# Fitting a nanobody to a helical site on a DUF2513 protein

How does a binder cover greasy side chains while accommodating the charges beside them? That was the problem posed by a mostly helical site on the DUF2513 domain-containing protein from Peptostreptococcus, where isoleucine, valine and leucine lay close to arginine and lysine. Nothing was measured at the bench: all structures and outcomes were computed.

Target sequence: MKLNPDCMRDILIFAENIEYGTQSTLTKLSEALPQYSIEELDYSSGKLYEAGFIDATFLPKQRHIGDVLSKLNGLTYDGHQLLANIRNEKIWEPTKSIAKEIGATSIQALTQIATGVVTQIITKHLGY

Starting nanobody: QVQLQESGGGLVQPGGSLTLSCAASGYTSSIFLTGWFRQAPGKENEGVAAIFVRNGLATYADSVKGRFTISRDNAKDTVYLRMNSLKPEDTAIYYCASLVDDSDRDVLYRYWGQGTQVTVSS

Structure prediction before any mutation:
Amino acid sequence: MKLNPDCMRDILIFAENIEYGTQSTLTKLSEALPQYSIEELDYSSGKLYEAGFIDATFLPKQRHIGDVLSKLNGLTYDGHQLLANIRNEKIWEPTKSIAKEIGATSIQALTQIATGVVTQIITKHLGY
Amino acid sequence: QVQLQESGGGLVQPGGSLTLSCAASGYTSSIFLTGWFRQAPGKENEGVAAIFVRNGLATYADSVKGRFTISRDNAKDTVYLRMNSLKPEDTAIYYCASLVDDSDRDVLYRYWGQGTQVTVSS
């Protein structure tokens, strides 16, 4: 399954809104984001977890190969930093456009592109 | 609207230090980034440093790298420029400017402060 950048960002936004000291679930995530299938939400959450952006637990389920999202606790420090960059459409739209143009499909590539877009805006503001 | 007020300028000897402050008021939650600029007598305006306020990512002009540090305190809506190892060439009026995200019009607007004088003289 290919990573959907918008699904990834929507999961990050959802995770940011989890009340401190509480947990959410794949079911609650699916109810909040009905535009994505449960399989896509689980896949994208898995990639965000592997990259260190969300605090979550994955556990086996009956008749399922591999672990499935069980608990979603929130964003990590790195998750907050990433979302700070990509929350704004003036960063996110160029990030997705560049990613599509160069064929980048990983969270690491999206992260690097987003940082480059922010840096370019800063540099332009300074007149360079 | 956003209003910016610089402070912290003054007279300092070469090698000295100053910290400038840029205090923002008004619609400050929409500030995207804040930068410092300077204009010496008879010279064009020069960008010095800027910071992305949400996560602290910063960029510096080559002429000030290693000597100047930009930082922010979002609780006070204030951006700081700490200037070390000051040189006579750093003498200028320093301005802060913020790029503000106007989501209603989907554009970024730049707002300027009024400036603060920094003089480095032996």
């Amino acid at each position: 399954m290919k990573l959907n950048p918008d699904c990834m960002r929507d999961i990050l936004i959802f995770a940011e809104n989890i009340e401190y000291g509480t947990q959410s679930t794949l079911t609650k995530l699916s109810e909040a984001l009905p535009q994505y299938s449960i399989e896509e939400l689980d896949y994208s959450s898995g990639k965000l977890y592997e990259a260190g952006f969300i605090d979550a637990t994955f556990l086996p389920k009956q008749r399922h190969i591999g672990d499935v999202l069980s608990k979603l606790n929130g964003l990590t420090y790195d998750g907050h930093q990433l979302l700070a960059n990509i929350r704004n459409e003036k960063i996110w739209e160029p990030t997705k456009s560049i990613a599509k143009e160069i064929g980048a499909t990983s969270i690491q590539a999206l992260t690097q592109i987003a940082t480059g877009v922010v840096t370019q805006i800063i540099t332009k503001h300074l007149g360079y | 609207q956003v209003q910016l007020q610089e402070s912290g300028g003054g007279l300092v000897q070469p090698g000295g230090s100053l910290t400038l402050s840029c205090a923002a008021s008004g619609y400050t939650s929409s500030i995207f980034l804040t930068g410092w600029f300077r204009q010496a007598p008879g010279k064009e305006n020069e960008g010095v440093a800027a910071i992305f306020v949400r996560n602290g990512l910063a960029t510096y002009a080559d002429s000030v790298k290693g000597r100047f540090t930009i930082s922010r305190d979002n609780a006070k809506d204030t951006v700081y420029l700490r200037m070390n190892s000051l040189k006579p060439e750093d003498t200028a009026i320093y301005y802060c400017a913020s790029l503000v995200d106007d989501s209603d019009r989907d554009v970024l607007y730049r707002y300027w402060g009024q400036g603060t004088q920094v003089t480095v003289s032996s």

Numbering runs sequentially along each chain, with no antibody scheme. Each mutant was built on the best nanobody so far, called the working design.

## CDR2 and CDR3 at the charged edge

Relative to the starting nanobody, R54→E gave a better predicted binder. In CDR2, R54 had held its positive charge near the target's R87, whereas glutamate formed a salt bridge with that arginine and rested against the target's A84. Relief of repulsion was a likely reason for the gain. The binder's F52 lost its contact with the target's N85, but E54 was carried forward.

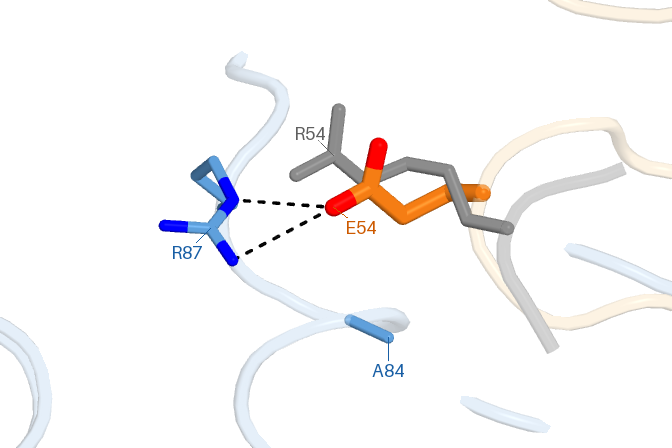
R54→E beside the target's A84 and R87, with the old side chain in gray, the new one in orange and target residues in blue. Throughout, dashed lines are the polar contacts of just the one model drawn; some don't hold up in repeat predictions, and the text doesn't count them.

Swapping in R105→Y and V107→Q left predicted binding about the same. In CDR3, neither side chain at 105 made lasting contact with the target, and both at 107 only grazed the target's K90. These positions apparently contributed little, and the working design stayed as it was.

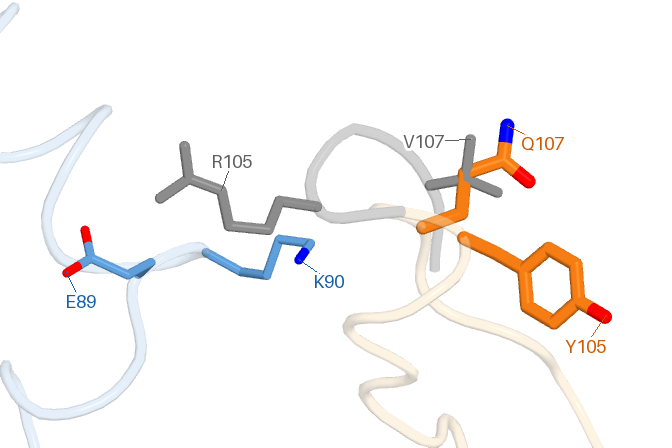
R105→Y and V107→Q, shown with the target's E89 and K90.

## CDR1 and its neighboring loops

For F32→A with D106→S, the computed verdict was weaker binding. In CDR1, F32 had lain against the target's N88, I91 and I121, while D106 in CDR3 only brushed the target's K90 in that model. The mutant could not be placed reliably and was dropped. Losing the ring's nonpolar surface was a plausible cause, though the two mutations were not separated.

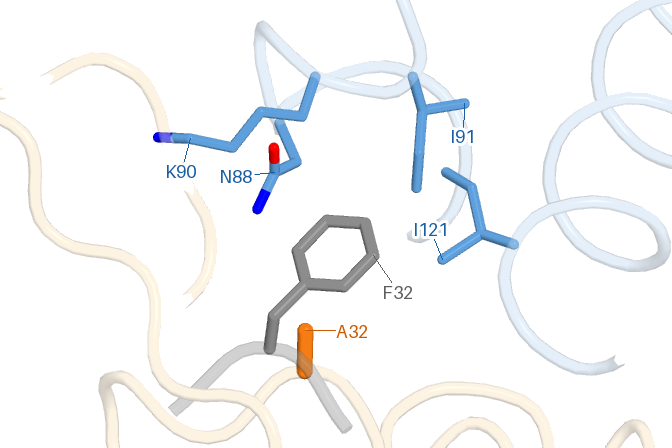
F32→A among the target's N88, K90, I91 and I121.

Compared with the working design, F32→Y made a poorer predicted binder. Tyrosine met the same target residues as phenylalanine, N88, I91 and I121, so the contacts did not explain the loss. Its hydroxyl may have been costly to bury near the isoleucines. The mutation was not kept.

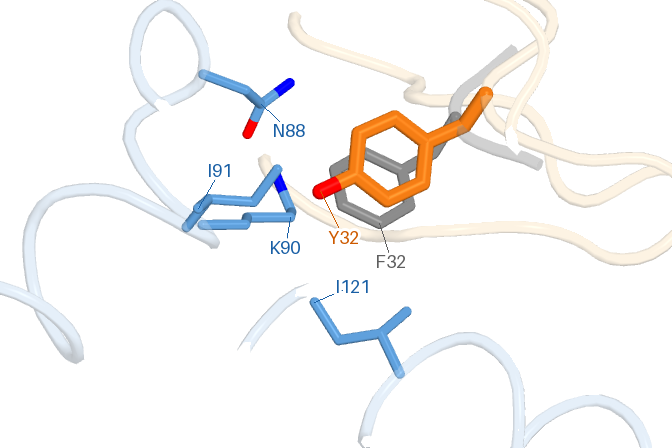
F32→Y with the target's N88, K90, I91 and I121.

Introducing F32→M and T59→H strengthened predicted binding. Flexible, nonpolar methionine kept the target's I91 and I121 as partners and touched its K90 in place of N88. In CDR2, threonine had reached only the target's L126, while the larger histidine also reached T123 and Y128. The binder's framework residue A61 gained a backbone hydrogen bond to that same Y128. Neither mutation could be credited alone, and both entered the working design.

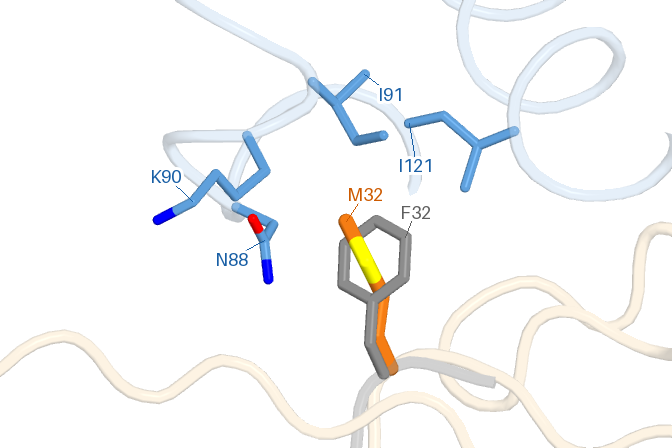
F32→M against the target's N88, K90, I91 and I121.

The mutation D106→G was judged neutral for predicted binding. In the updated working design, D106 formed a salt bridge with the target's K90, which glycine hardly reached. Water competes for charged groups, so this pairing may have been worth little. The aspartate stayed.

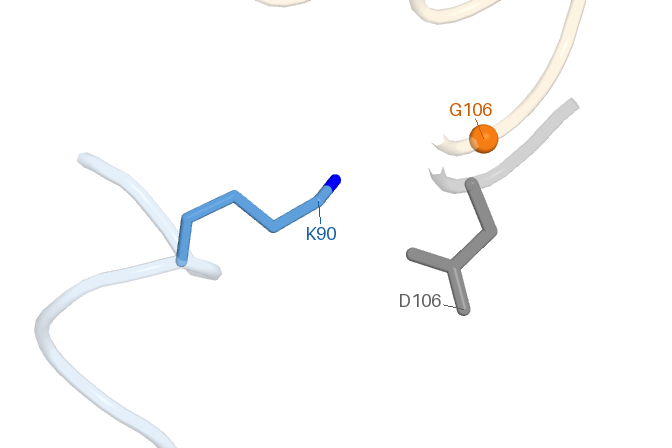
D106→G near the target's K90.

Against the working design, L33→M with E54→W gave a poorer predicted binder. In CDR1, methionine retained leucine's contacts with the target's I121, I122 and H125. Tryptophan gave up the salt bridge to the target's R87 and only skimmed its A84. A poor fit of either new side chain could have been responsible, and neither was kept.

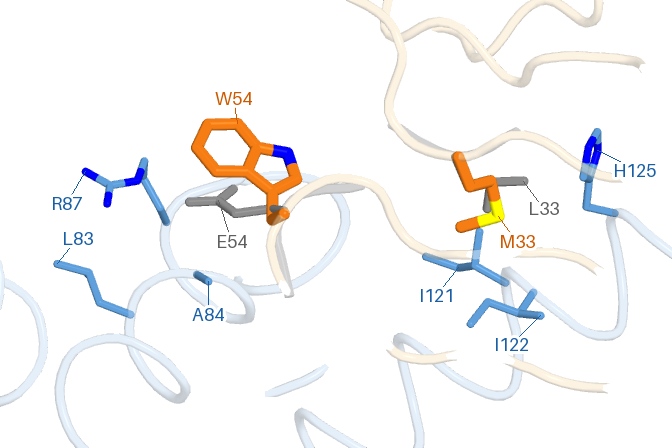
L33→M and E54→W with the target's A84, R87, I121, I122 and H125.

## CDR2 on the nonpolar face

Swapping in F52→L left a weaker predicted binder. Phenylalanine had spanned the target's I91 and V118, but leucine reached only V118. This suggested that the position needed the reach of a ring as well as nonpolar character. F52 remained.

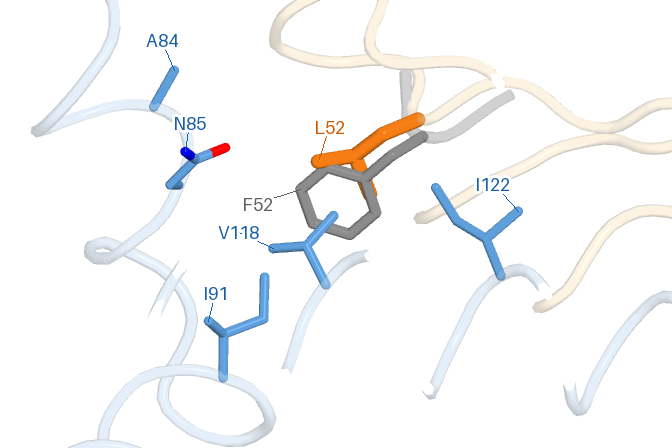
F52→L beside the target's N85, I91, V118 and I122.

The change A50→Y was computed to be strongly destabilizing for binding. The small alanine had sat directly against the target's L126, and the mutant yielded no trustworthy bound arrangement. There was probably no room for a tyrosine ring, and A50 was retained.

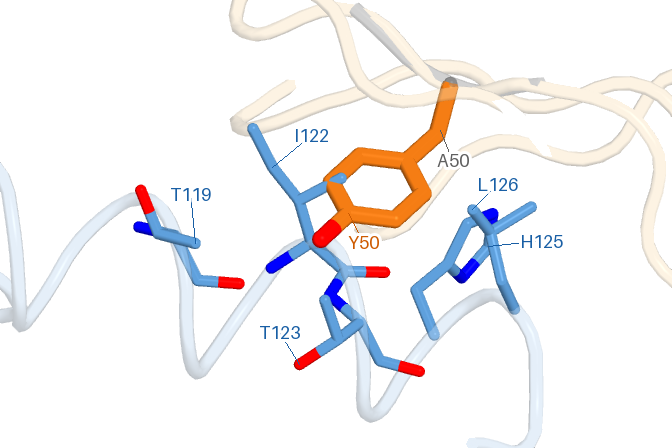
A50→Y laid onto the working design's pose, with the target's I122, T123, H125 and L126.

## Around the target's K90 and R87

Relative to the working design, V107→A with L108→P gave an equivalent predicted binder. Alanine lost valine's glancing contact with the target's K90, while proline leaned on that lysine as leucine had. The binder's D106 also lost its salt bridge to the lysine, again suggesting a dispensable pairing. Neither mutation was adopted.

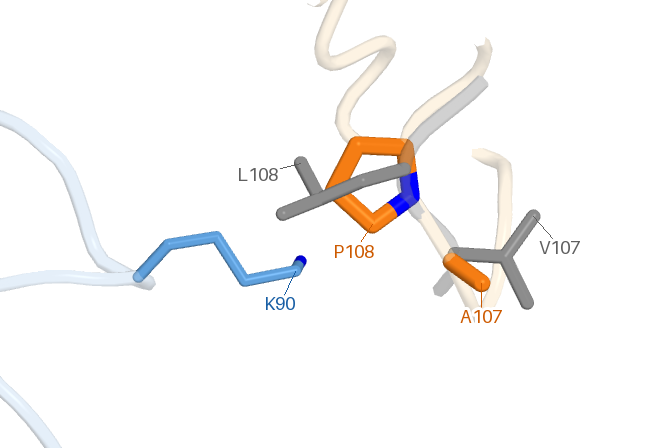
V107→A and L108→P around the target's K90.

Substituting E54→Y left the nanobody expected to bind about equally well. Tyrosine made no salt bridge to the target's R87 and scarcely met its A84, although the binder's F52 regained contact with the target's N85. The earlier gain at position 54 may therefore have owed more to removing arginine than to forming a bridge. E54 stayed.

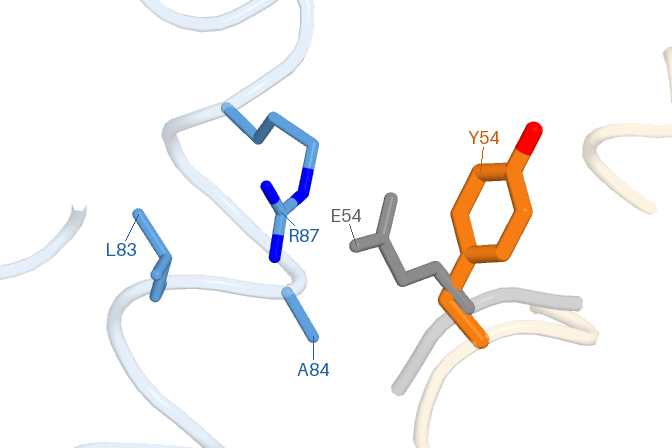
E54→Y beside the target's L83, A84 and R87.

## CDR1 and CDR2 along the target's C-terminal helix

For L33→V with F52→Y, the predicted verdict was stronger binding. The shorter valine kept the target's I122 and H125 but let go of I121. Tyrosine preserved the ring's contacts with the target's I91 and V118 and added I122. The smaller and larger side chains may have suited the helix better as a pair, but their separate effects were unknown. Both were carried forward.

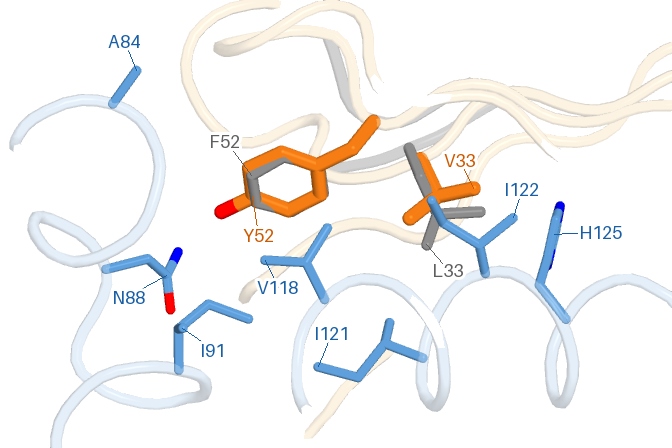
L33→V and F52→Y with the target's I91, V118, I121, I122 and H125.

Compared with the working design, G35→R made a far poorer predicted binder. This CDR1 glycine had lain just within reach of the target's H125, and with arginine the complex could not be modelled with confidence. A long, charged side chain probably crowded the interface or the nanobody itself. Glycine was kept.

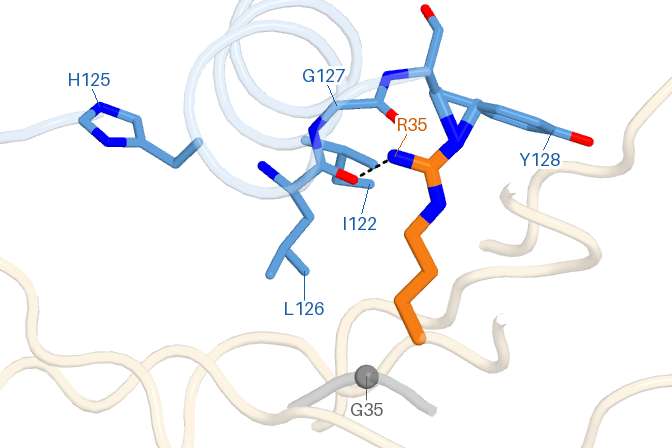
G35→R near the target's I122, H125, L126 and Y128.

Swapping in L57→P produced a stronger predicted binder. Leucine had touched the target's V118 and I122, and proline kept only V118, but the binder's nearby N55 gained a hydrogen bond to the backbone of the target's Q81. Proline restricts backbone motion and may have favored a useful shape of CDR2. It joined the working design.

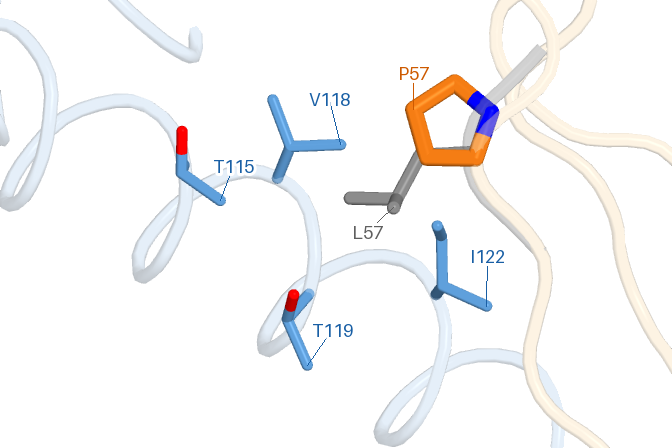
L57→P alongside the target's T115, V118, T119 and I122.

Together, E54→S and H59→Y were predicted to destabilize binding severely. Serine lost glutamate's contacts with the target's A84 and R87. Tyrosine lost histidine's contacts with the target's T123, L126 and Y128 and merely grazed I122. The nanobody shifted, and its P57 left the target's V118. Since losing the salt bridge had been tolerated before, suspicion fell on position 59, though this mutant could not settle the matter. Both mutations were discarded.

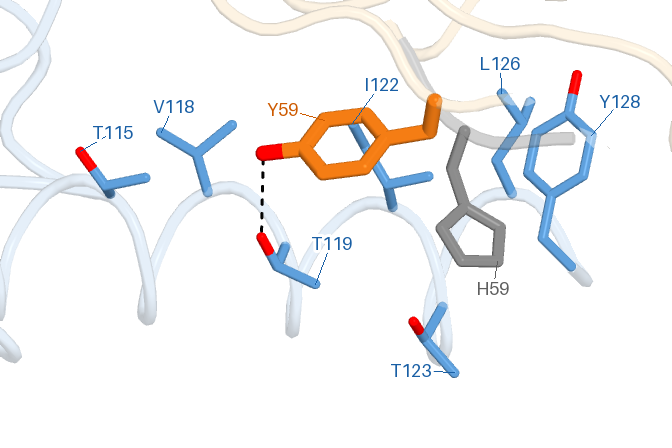
H59→Y with the target's V118, I122, T123, L126 and Y128.

Relative to the working design, M32→R gave a much poorer predicted binder. Methionine had by then settled against the target's N88, K90 and I91, whereas the mutant had no dependable placement. Arginine would have brought a positive charge beside a lysine and a nonpolar side chain, a likely mismatch with both. M32 remained.

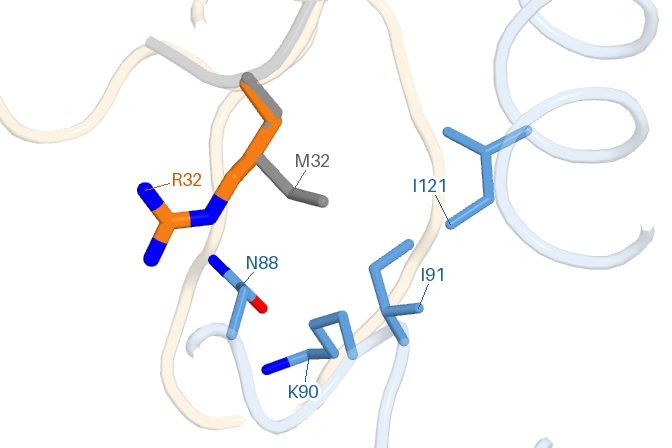
M32→R laid onto the working design's pose, with the target's N88, K90, I91 and I121.

## The whole interface

The best design carried F32→M, L33→V, F52→Y, R54→E, L57→P and T59→H. It was predicted to bind far better than the start, and its interface was modelled with confidence.

Final nanobody: QVQLQESGGGLVQPGGSLTLSCAASGYTSSIMVTGWFRQAPGKENEGVAAIYVENGPAHYADSVKGRFTISRDNAKDTVYLRMNSLKPEDTAIYYCASLVDDSDRDVLYRYWGQGTQVTVSS

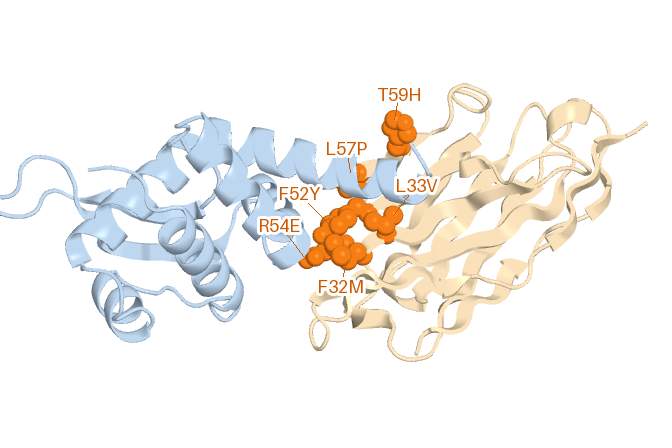
The final complex, with the target in pale blue, the binder in pale orange and the side chains that differ from the start as orange spheres.

The predictions favored a binder that covered the target's I91, V118, I122 and H125 with largely nonpolar side chains: methionine at 32, valine at 33 and an aromatic ring at 52. They also favored proline at binder position 57 and histidine at 59, the latter facing the target's T123, L126 and Y128. Of these five mutations, only the proline was shown to help alone. Untested binder residues supplied further contacts, including F37 and R110 with the target's H125, and D101 with its N88 and K90.

Opposite the target's R87, the predictions favored glutamate at binder position 54, with tyrosine about as good, while positions 105 to 108 offered some latitude. They argued against arginine at 32 or 54, near the target's own positive charges, against tyrosine at 32 or leucine at 52, and against bulky replacements for the binder's small G35 and A50.